Researcher: The target is a heme-binding protein from Actinomycetes, possibly a single domain of it. The site combines helices, their neighbouring loops and a little strand, and the binder is a nanobody.

Target sequence: MTALSQALAIVEHVRTSAEESGLRVSCSVVDAQGHEIVTMRMDRATWFTPGIARVKAQTAAALKRDTSALGALREAFPDLLDQVGEQLSFTPTTLSGGVIHASGVAVGVSGAHPDQDVSLAKGAIAHVLDG

Starting nanobody: EVQLVESGGGLVQPGGSLRLSCAASGVTGSFDLGGWFRQAPGKGREFVATHLRLGNSGRTNYADSVKGRFTISRDNAGNSVYLQMNSLRAEDTAVYYCLFDRLFPASVEEPHAYWGQGTQVTVSS

A model of the two together, with the target as the first chain:
Amino acid sequence: MTALSQALAIVEHVRTSAEESGLRVSCSVVDAQGHEIVTMRMDRATWFTPGIARVKAQTAAALKRDTSALGALREAFPDLLDQVGEQLSFTPTTLSGGVIHASGVAVGVSGAHPDQDVSLAKGAIAHVLDG
Amino acid sequence: EVQLVESGGGLVQPGGSLRLSCAASGVTGSFDLGGWFRQAPGKGREFVATHLRLGNSGRTNYADSVKGRFTISRDNAGNSVYLQMNSLRAEDTAVYYCLFDRLFPASVEEPHAYWGQGTQVTVSS
């Protein structure tokens, strides 16, 4: 399966799972180097959710960890991610919903409750990359 | 294999000083972030101090409770971190843990963060 084919399968899994749950989200998939492969916005997902999903995926890829793991760093370092962002071409986020896979592929989901965003991303990763 | 060893803890009277050291061994490269956290009995682990080095830029951050009393520093290689603790108080009593983080690890399978096993600091008269 190609990187593009995997990314398309991931966003489709997020789309169908979100639709089944009555959620409207956006989903972005990036490769291990942080290059965007695909970003999908469900019909009626709020206009800014694709951008937030993209930053979640990019952050997870750059720092090689789920974005939910960054909350403690932000508390210990209120301005750390701004300073790190000055060295990157984007400002990282600590919002939950960016999830990293062992391959380095990262998935960002935005538009639902933080726990739901994470569950959608993890479900798609497990189905497409682990399954 | 990477190991972190804290040292320099012990028993000290209020108003006294201690210097904690943490050395990483088995490491290739350096860490962007070095820091200290502490855990008092019956409490959660709390932030104490951190030192971030990105390129030639260095920045420190301190918990409000230790500002002006504690100073974090690192060696030039970046694999040792130190905490100078002055004007110690009873409430500083805790197990102190060092942390190293490679903000940008080479792969997901490389651990981004390493925690020490802890060193006891007891401030008591």

Modeller: Every structure and binding effect here is predicted, not measured. Numbering runs sequentially along each chain, without an antibody scheme. Each mutant is compared with the template, meaning the best design so far.

Researcher: Is binding stronger or weaker with Leu54Ile, in CDR2?

Modeller: About equal, by prediction, so the template stays. Leucine rests against the target's Val84 and Gln87. Isoleucine keeps only Gln87, but its similar size and greasiness seem to suffice.

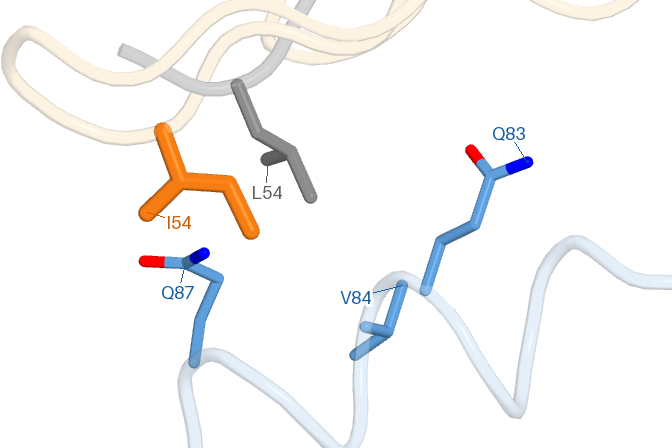
Leu54Ile near target Gln83, Val84 and Gln87, with the old side chain gray, the new one orange and target residues blue. Dashes in these pictures mark polar contacts in a single prediction; the text follows the consensus of the predictions, so the two can differ.

Researcher: Is Asp101Tyr, in CDR3, harmful or helpful?

Modeller: Helpful in the prediction, and it enters the template. Aspartate forms a salt bridge with target Arg65. Tyrosine hydrogen-bonds to that arginine and also lies against target Leu73 and Phe77, and covering these nonpolar groups probably outweighs the lost charge pairing. Elsewhere, binder Asn61 and His112 gain hydrogen bonds to the target backbone, while binder Leu103 trades its backbone bond to Arg65 for contact with target Leu63.

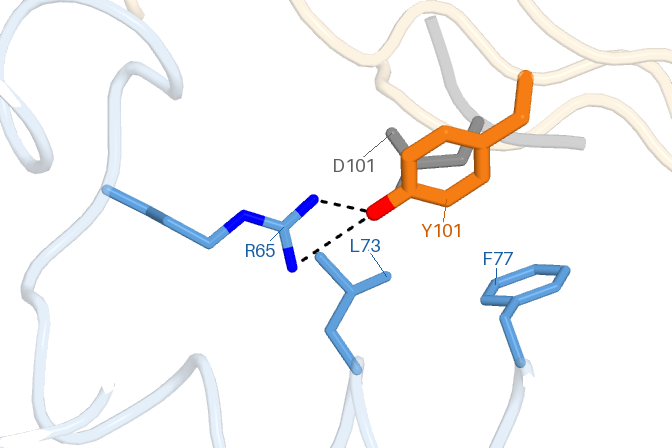
Asp101Tyr with target Arg65, Leu73 and Phe77.

Researcher: Is Leu54Arg a gain or a loss?

Modeller: A large predicted loss, and it is dropped. No reliable bound arrangement emerges, so there are no new contacts to read. A long, charged side chain may be ill suited to leucine's place beside target Val84.

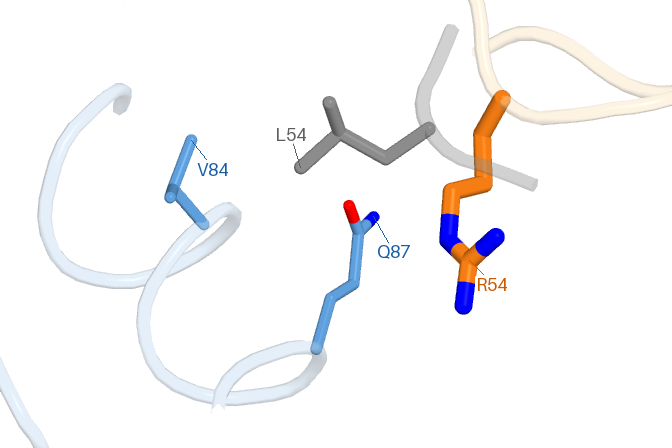
Leu54Arg with target Val84 and Gln87.

Researcher: Does Ser30Asn, in CDR1, push affinity up or down?

Modeller: Neither way, as computed, and serine stays. Neither small polar residue makes lasting contact with the target.

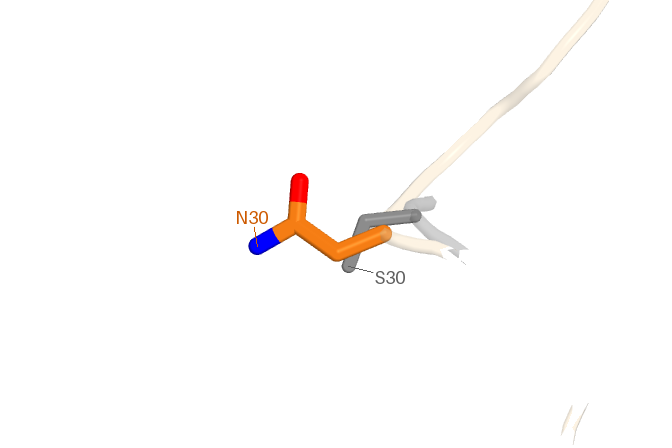
Ser30Asn, with no target residue near enough to draw.

Researcher: Does Thr50Trp, in CDR2, improve on the template?

Modeller: Yes, predicted binding improves, and tryptophan is carried forward. Threonine touches only target Phe77. Tryptophan spans Phe77, Leu80 and Gln83 and hydrogen-bonds to the backbone of Pro78. Its broad ring with an NH donor seems suited to a greasy patch bordered by polar backbone. Binder Arg59 also gains a hydrogen bond to Gln83, though binder His112 loses its bond to target Leu63.

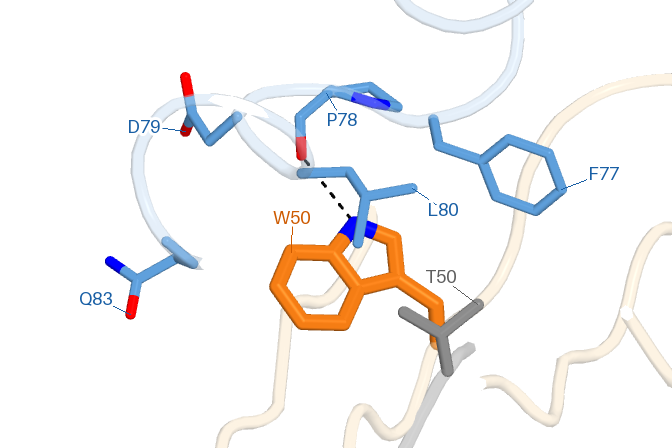
Thr50Trp with target Phe77, Pro78, Asp79, Leu80 and Gln83.

Researcher: Do Ser57Gln in CDR2, plus Phe104Met and Val108Tyr in CDR3, do anything to binding?

Modeller: They weaken it greatly in the model and are discarded. Position 57 only grazes target Gln87 either way. Methionine keeps phenylalanine's contact with target Leu88 but loses Ala62 and Leu63. Tyrosine keeps valine's contacts with target Ile100 and Ala102 but loses Lys64. Poorer CDR3 packing is a plausible cause, although no single edit can be blamed.

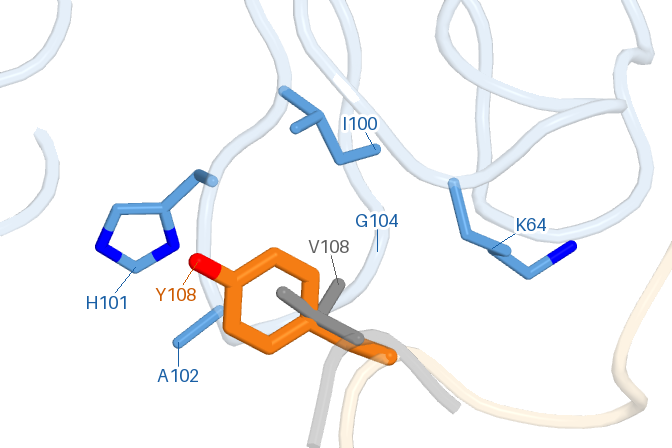
Val108Tyr with target Lys64, Ile100, His101, Ala102 and Gly104.

Researcher: On the present template, is Leu54Ile stronger or weaker?

Modeller: The prediction is about level, so leucine remains. Here both isomers touch target Val84 and Gln87.

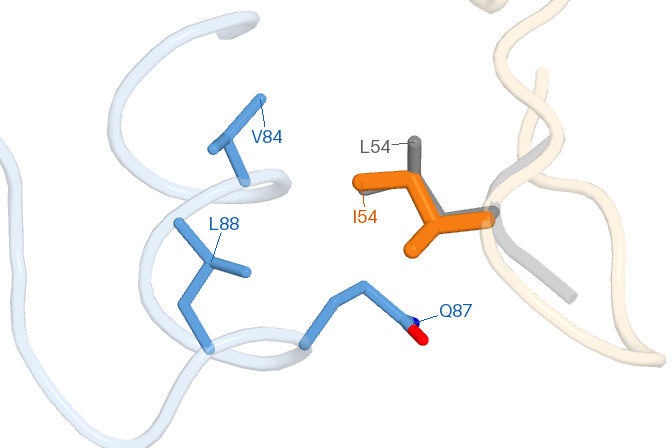
Leu54Ile with target Val84, Gln87 and Leu88.

Researcher: Are Leu33Val in CDR1, with Leu99Phe and Tyr101Arg in CDR3, helpful or harmful?

Modeller: Harmful, as modelled, and none is kept. The shorter valine holds target Leu80 but loses Phe77, which position 99 touches either way. Arginine gives up tyrosine's hydrogen bond to target Arg65 and its contact with Phe77, and only brushes Leu73 and Leu80. Binder Trp50 leaves Phe77 too. Uncovering that ring, or bringing positive charge toward Arg65, could explain the decline, but the edits are not separated.

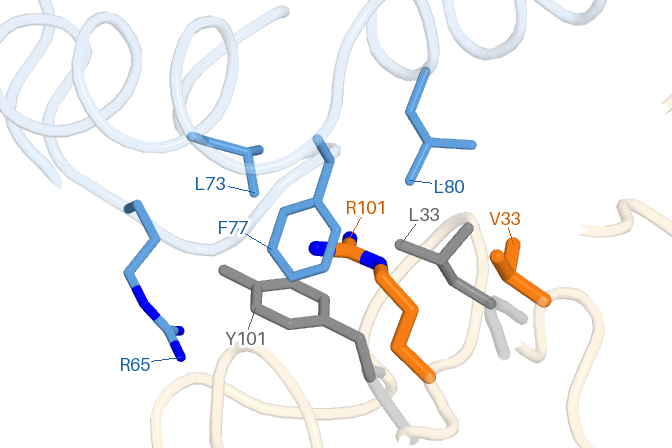
Tyr101Arg and Leu33Val with target Arg65, Leu73, Phe77 and Leu80.

Researcher: Is the mutant with Trp50Thr, Leu54Ile and the CDR3 edit Ala106Glu a gain or a loss?

Modeller: A predicted loss, so the template stands. Threonine retains only target Phe77 among tryptophan's partners, and binder Arg59 loses its bond to target Gln83. Position 54 keeps its contacts, and glutamate, like alanine, merely skims target Lys64. The earlier single edits make position 50 the likeliest cause.

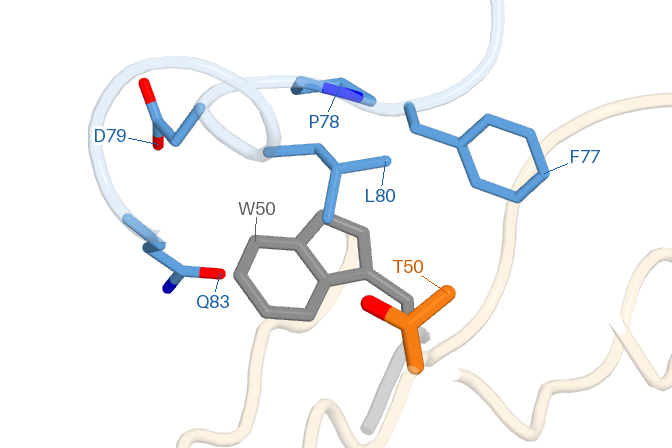
Trp50Thr with target Phe77, Pro78, Asp79, Leu80 and Gln83.

Researcher: Does Leu52Phe, in CDR2, move affinity up or down?

Modeller: Computed affinity goes down, and leucine stays. Leucine nestles against target Leu80, Gln83 and Val84, whereas phenylalanine misses Gln83. The rigid ring may fit this helix face less well.

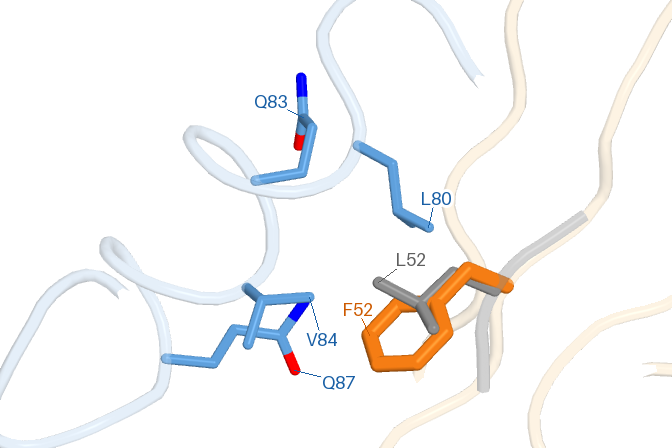
Leu52Phe with target Leu80, Gln83, Val84 and Gln87.

Researcher: Does Gly58Leu, also in CDR2, bind better than the template?

Modeller: It is predicted to be on a par and is not adopted. Neither residue engages the target consistently. The neighbouring binder Ser57 settles against target Gln87, to no evident benefit.

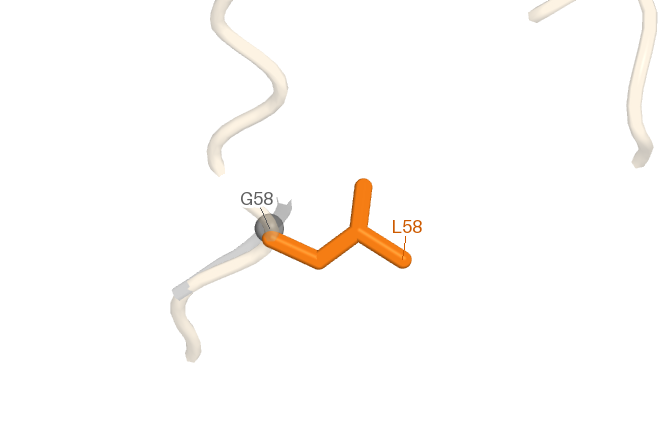
Gly58Leu, with no target residue within drawing range.

Researcher: Do Gly34Met in CDR1, with Glu110Ser and His112Arg in CDR3, affect binding?

Modeller: They strengthen predicted binding, and all three join the template. Positions 34 and 110 have no stable target contact before or after. Histidine leans on target Arg65. Arginine does too, and adds hydrogen bonds to the backbone of target Leu63 and Lys64, which may offset having two positive charges close together. Binder Leu103 also gains target Leu80. The credit belongs to the set, since the other edits could act through loop shape or overall charge.

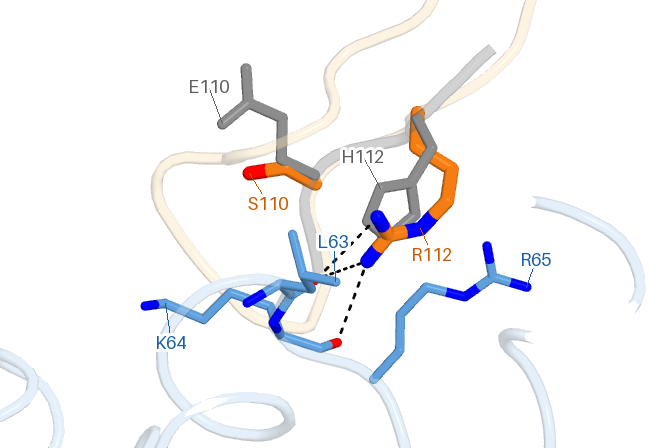
His112Arg and Glu110Ser with target Leu63, Lys64 and Arg65.

Researcher: Is Trp50Thr on its own stronger or weaker?

Modeller: Weaker, by prediction, so tryptophan stays. Contacts with target Leu80 and Gln83 disappear, as does the bond to the Pro78 backbone. Binder Arg59 and Asn61 also lose hydrogen bonds to target Gln83 and Asp79 respectively, suggesting that tryptophan helps seat its neighbours.

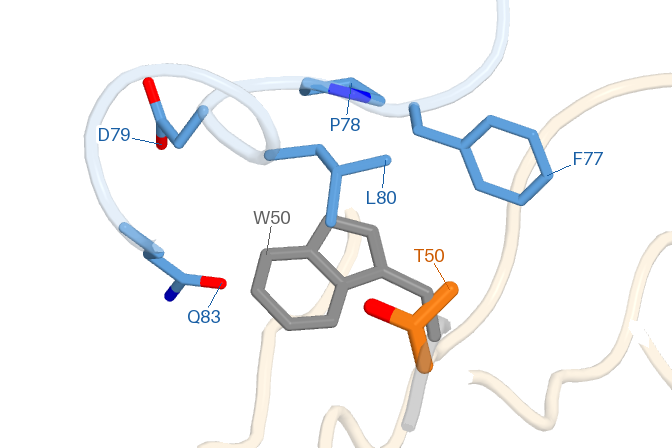
Trp50Thr beside target Phe77, Pro78, Asp79, Leu80 and Gln83.

Researcher: With this template, does Leu54Ile help or harm?

Modeller: It is roughly neutral in the model and is left out. Both residues touch target Gln87. Binder Asn61 loses its bond to target Asp79, and binder Phe104 its contact with target Val84, at little apparent cost.

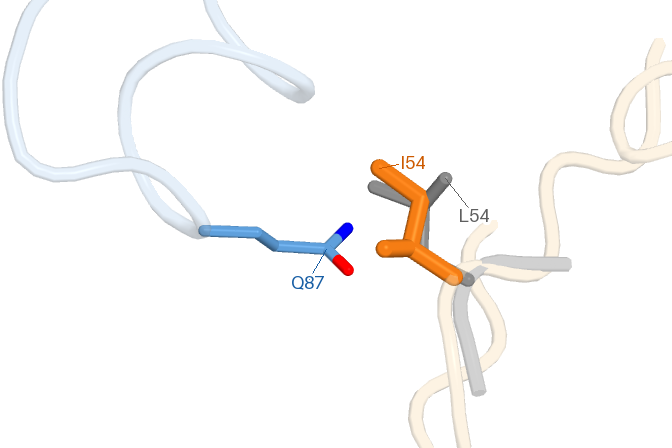
Leu54Ile with target Gln87.

Researcher: Is Trp50Leu a gain or a loss?

Modeller: A large computed loss, and it is set aside. The model finds no convincing way to dock it. Leucine lacks tryptophan's flat ring and hydrogen-bond donor, so greasiness alone seems insufficient. The contacts do not explain why it fares worse than the smaller threonine.

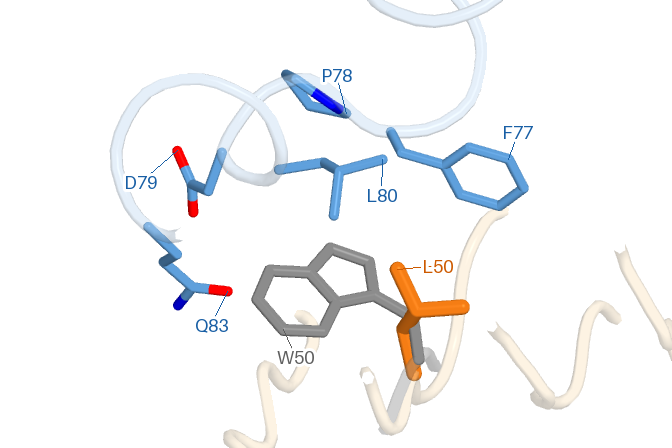
Trp50Leu with target Phe77, Pro78, Asp79, Leu80 and Gln83.

Researcher: Does Tyr101Met send affinity up or down?

Modeller: Predicted affinity holds about steady, and tyrosine remains. Methionine loses the side-chain hydrogen bond to target Arg65, but keeps Leu73 and picks up Phe77. The backbone of binder Arg102 and Leu103 now bonds to Arg65, while binder Asn61 and Arg112 each lose a hydrogen bond. Since tyrosine beats aspartate and methionine matches tyrosine, nonpolar packing probably matters most here.

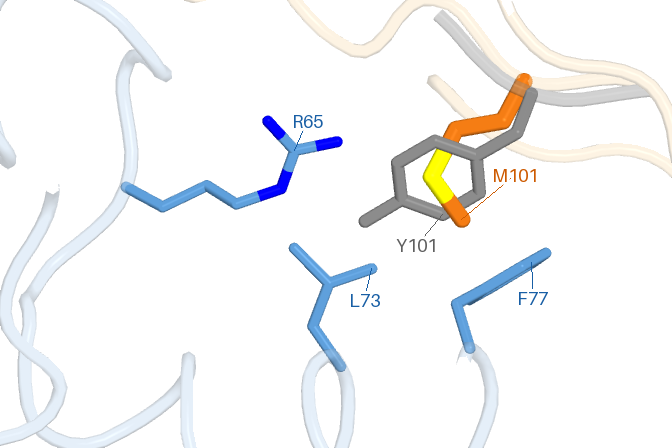
Tyr101Met with target Arg65, Leu73 and Phe77.

Researcher: Does Leu103Ala, in CDR3, improve binding?

Modeller: No, predicted binding falls sharply, with no trustworthy model of the complex, and leucine is retained. It lies against target Leu63 and Leu80, so trimming it to a methyl group presumably leaves a hydrophobic gap.

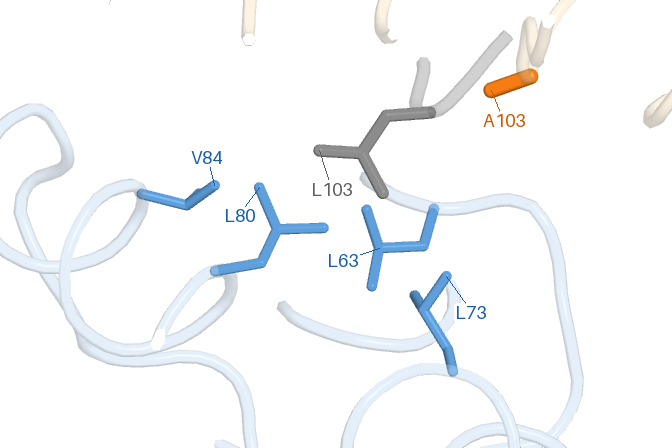
Leu103Ala laid onto the template's pose, with target Leu63, Leu73, Leu80 and Val84.

Researcher: Do Leu33Ile, Ser57Tyr and the CDR3 edit Pro105Thr change binding?

Modeller: They weaken it in the prediction and are not kept. Isoleucine preserves contact with target Phe77 and Leu80. Where serine hardly reaches target Gln87, tyrosine rests on it and hydrogen-bonds to Gln83 and Glu86. However, threonine mostly loses proline's contact with target Lys64, and binder Leu103 leaves Leu80. Removing proline may loosen CDR3, though that edit is not isolated. Added hydrogen bonds do not guarantee a better design.

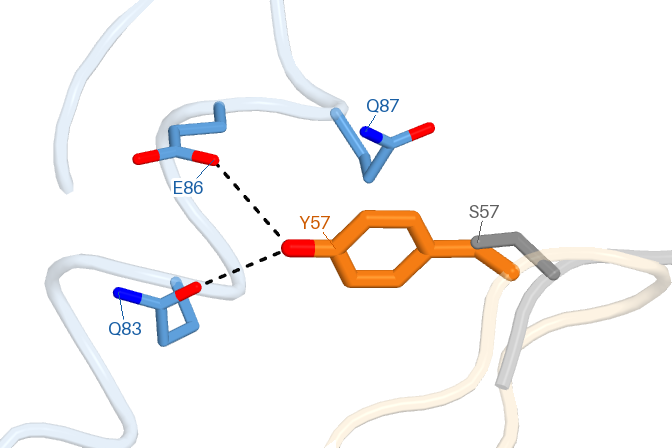
Ser57Tyr with target Gln83, Glu86 and Gln87.

Researcher: Which design is best overall?

Modeller: The template carrying Gly34Met, Thr50Trp, Asp101Tyr, Glu110Ser and His112Arg. It is predicted to bind far better than the starting nanobody, with a confidently modelled interface.

Final nanobody: EVQLVESGGGLVQPGGSLRLSCAASGVTGSFDLMGWFRQAPGKGREFVAWHLRLGNSGRTNYADSVKGRFTISRDNAGNSVYLQMNSLRAEDTAVYYCLFYRLFPASVESPRAYWGQGTQVTVSS

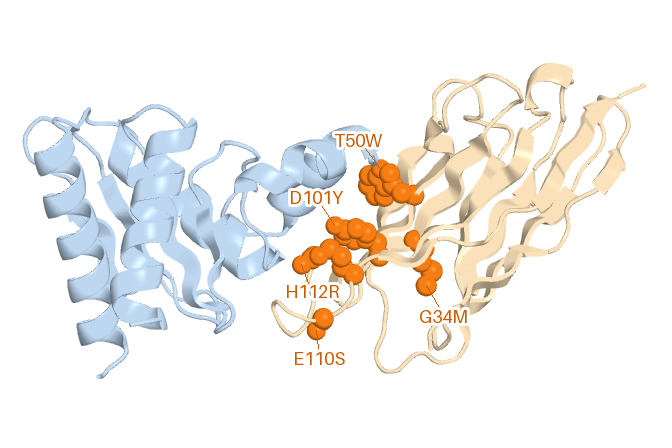
The whole final complex, with the target pale blue, the binder pale orange and side chains that differ from the start as orange spheres.

Researcher: What does this target want from a binder?

Modeller: The predictions favor nonpolar cover over target Leu63, Leu73, Phe77 and Leu80, edged with hydrogen bonds. On the binder, that means tryptophan at 50, leucine at 103, and a large uncharged residue, tyrosine or methionine, at 101. Leucine is preferred to phenylalanine at 52, while 54 takes leucine or isoleucine.

Binder Leu33, Phe104, Pro105 and Val108 extend the packing, and Arg112 bonds to the target backbone, although the evidence for each comes from combined edits. Binder Arg59 and Asn61 supply polar contacts along the rim. The edits at 30 and 58, which lack steady target contact, make little difference.

The predictions argue against threonine or leucine at 50, alanine at 103, arginine at 54, and giving up nonpolar packing at 101 for a charged side chain.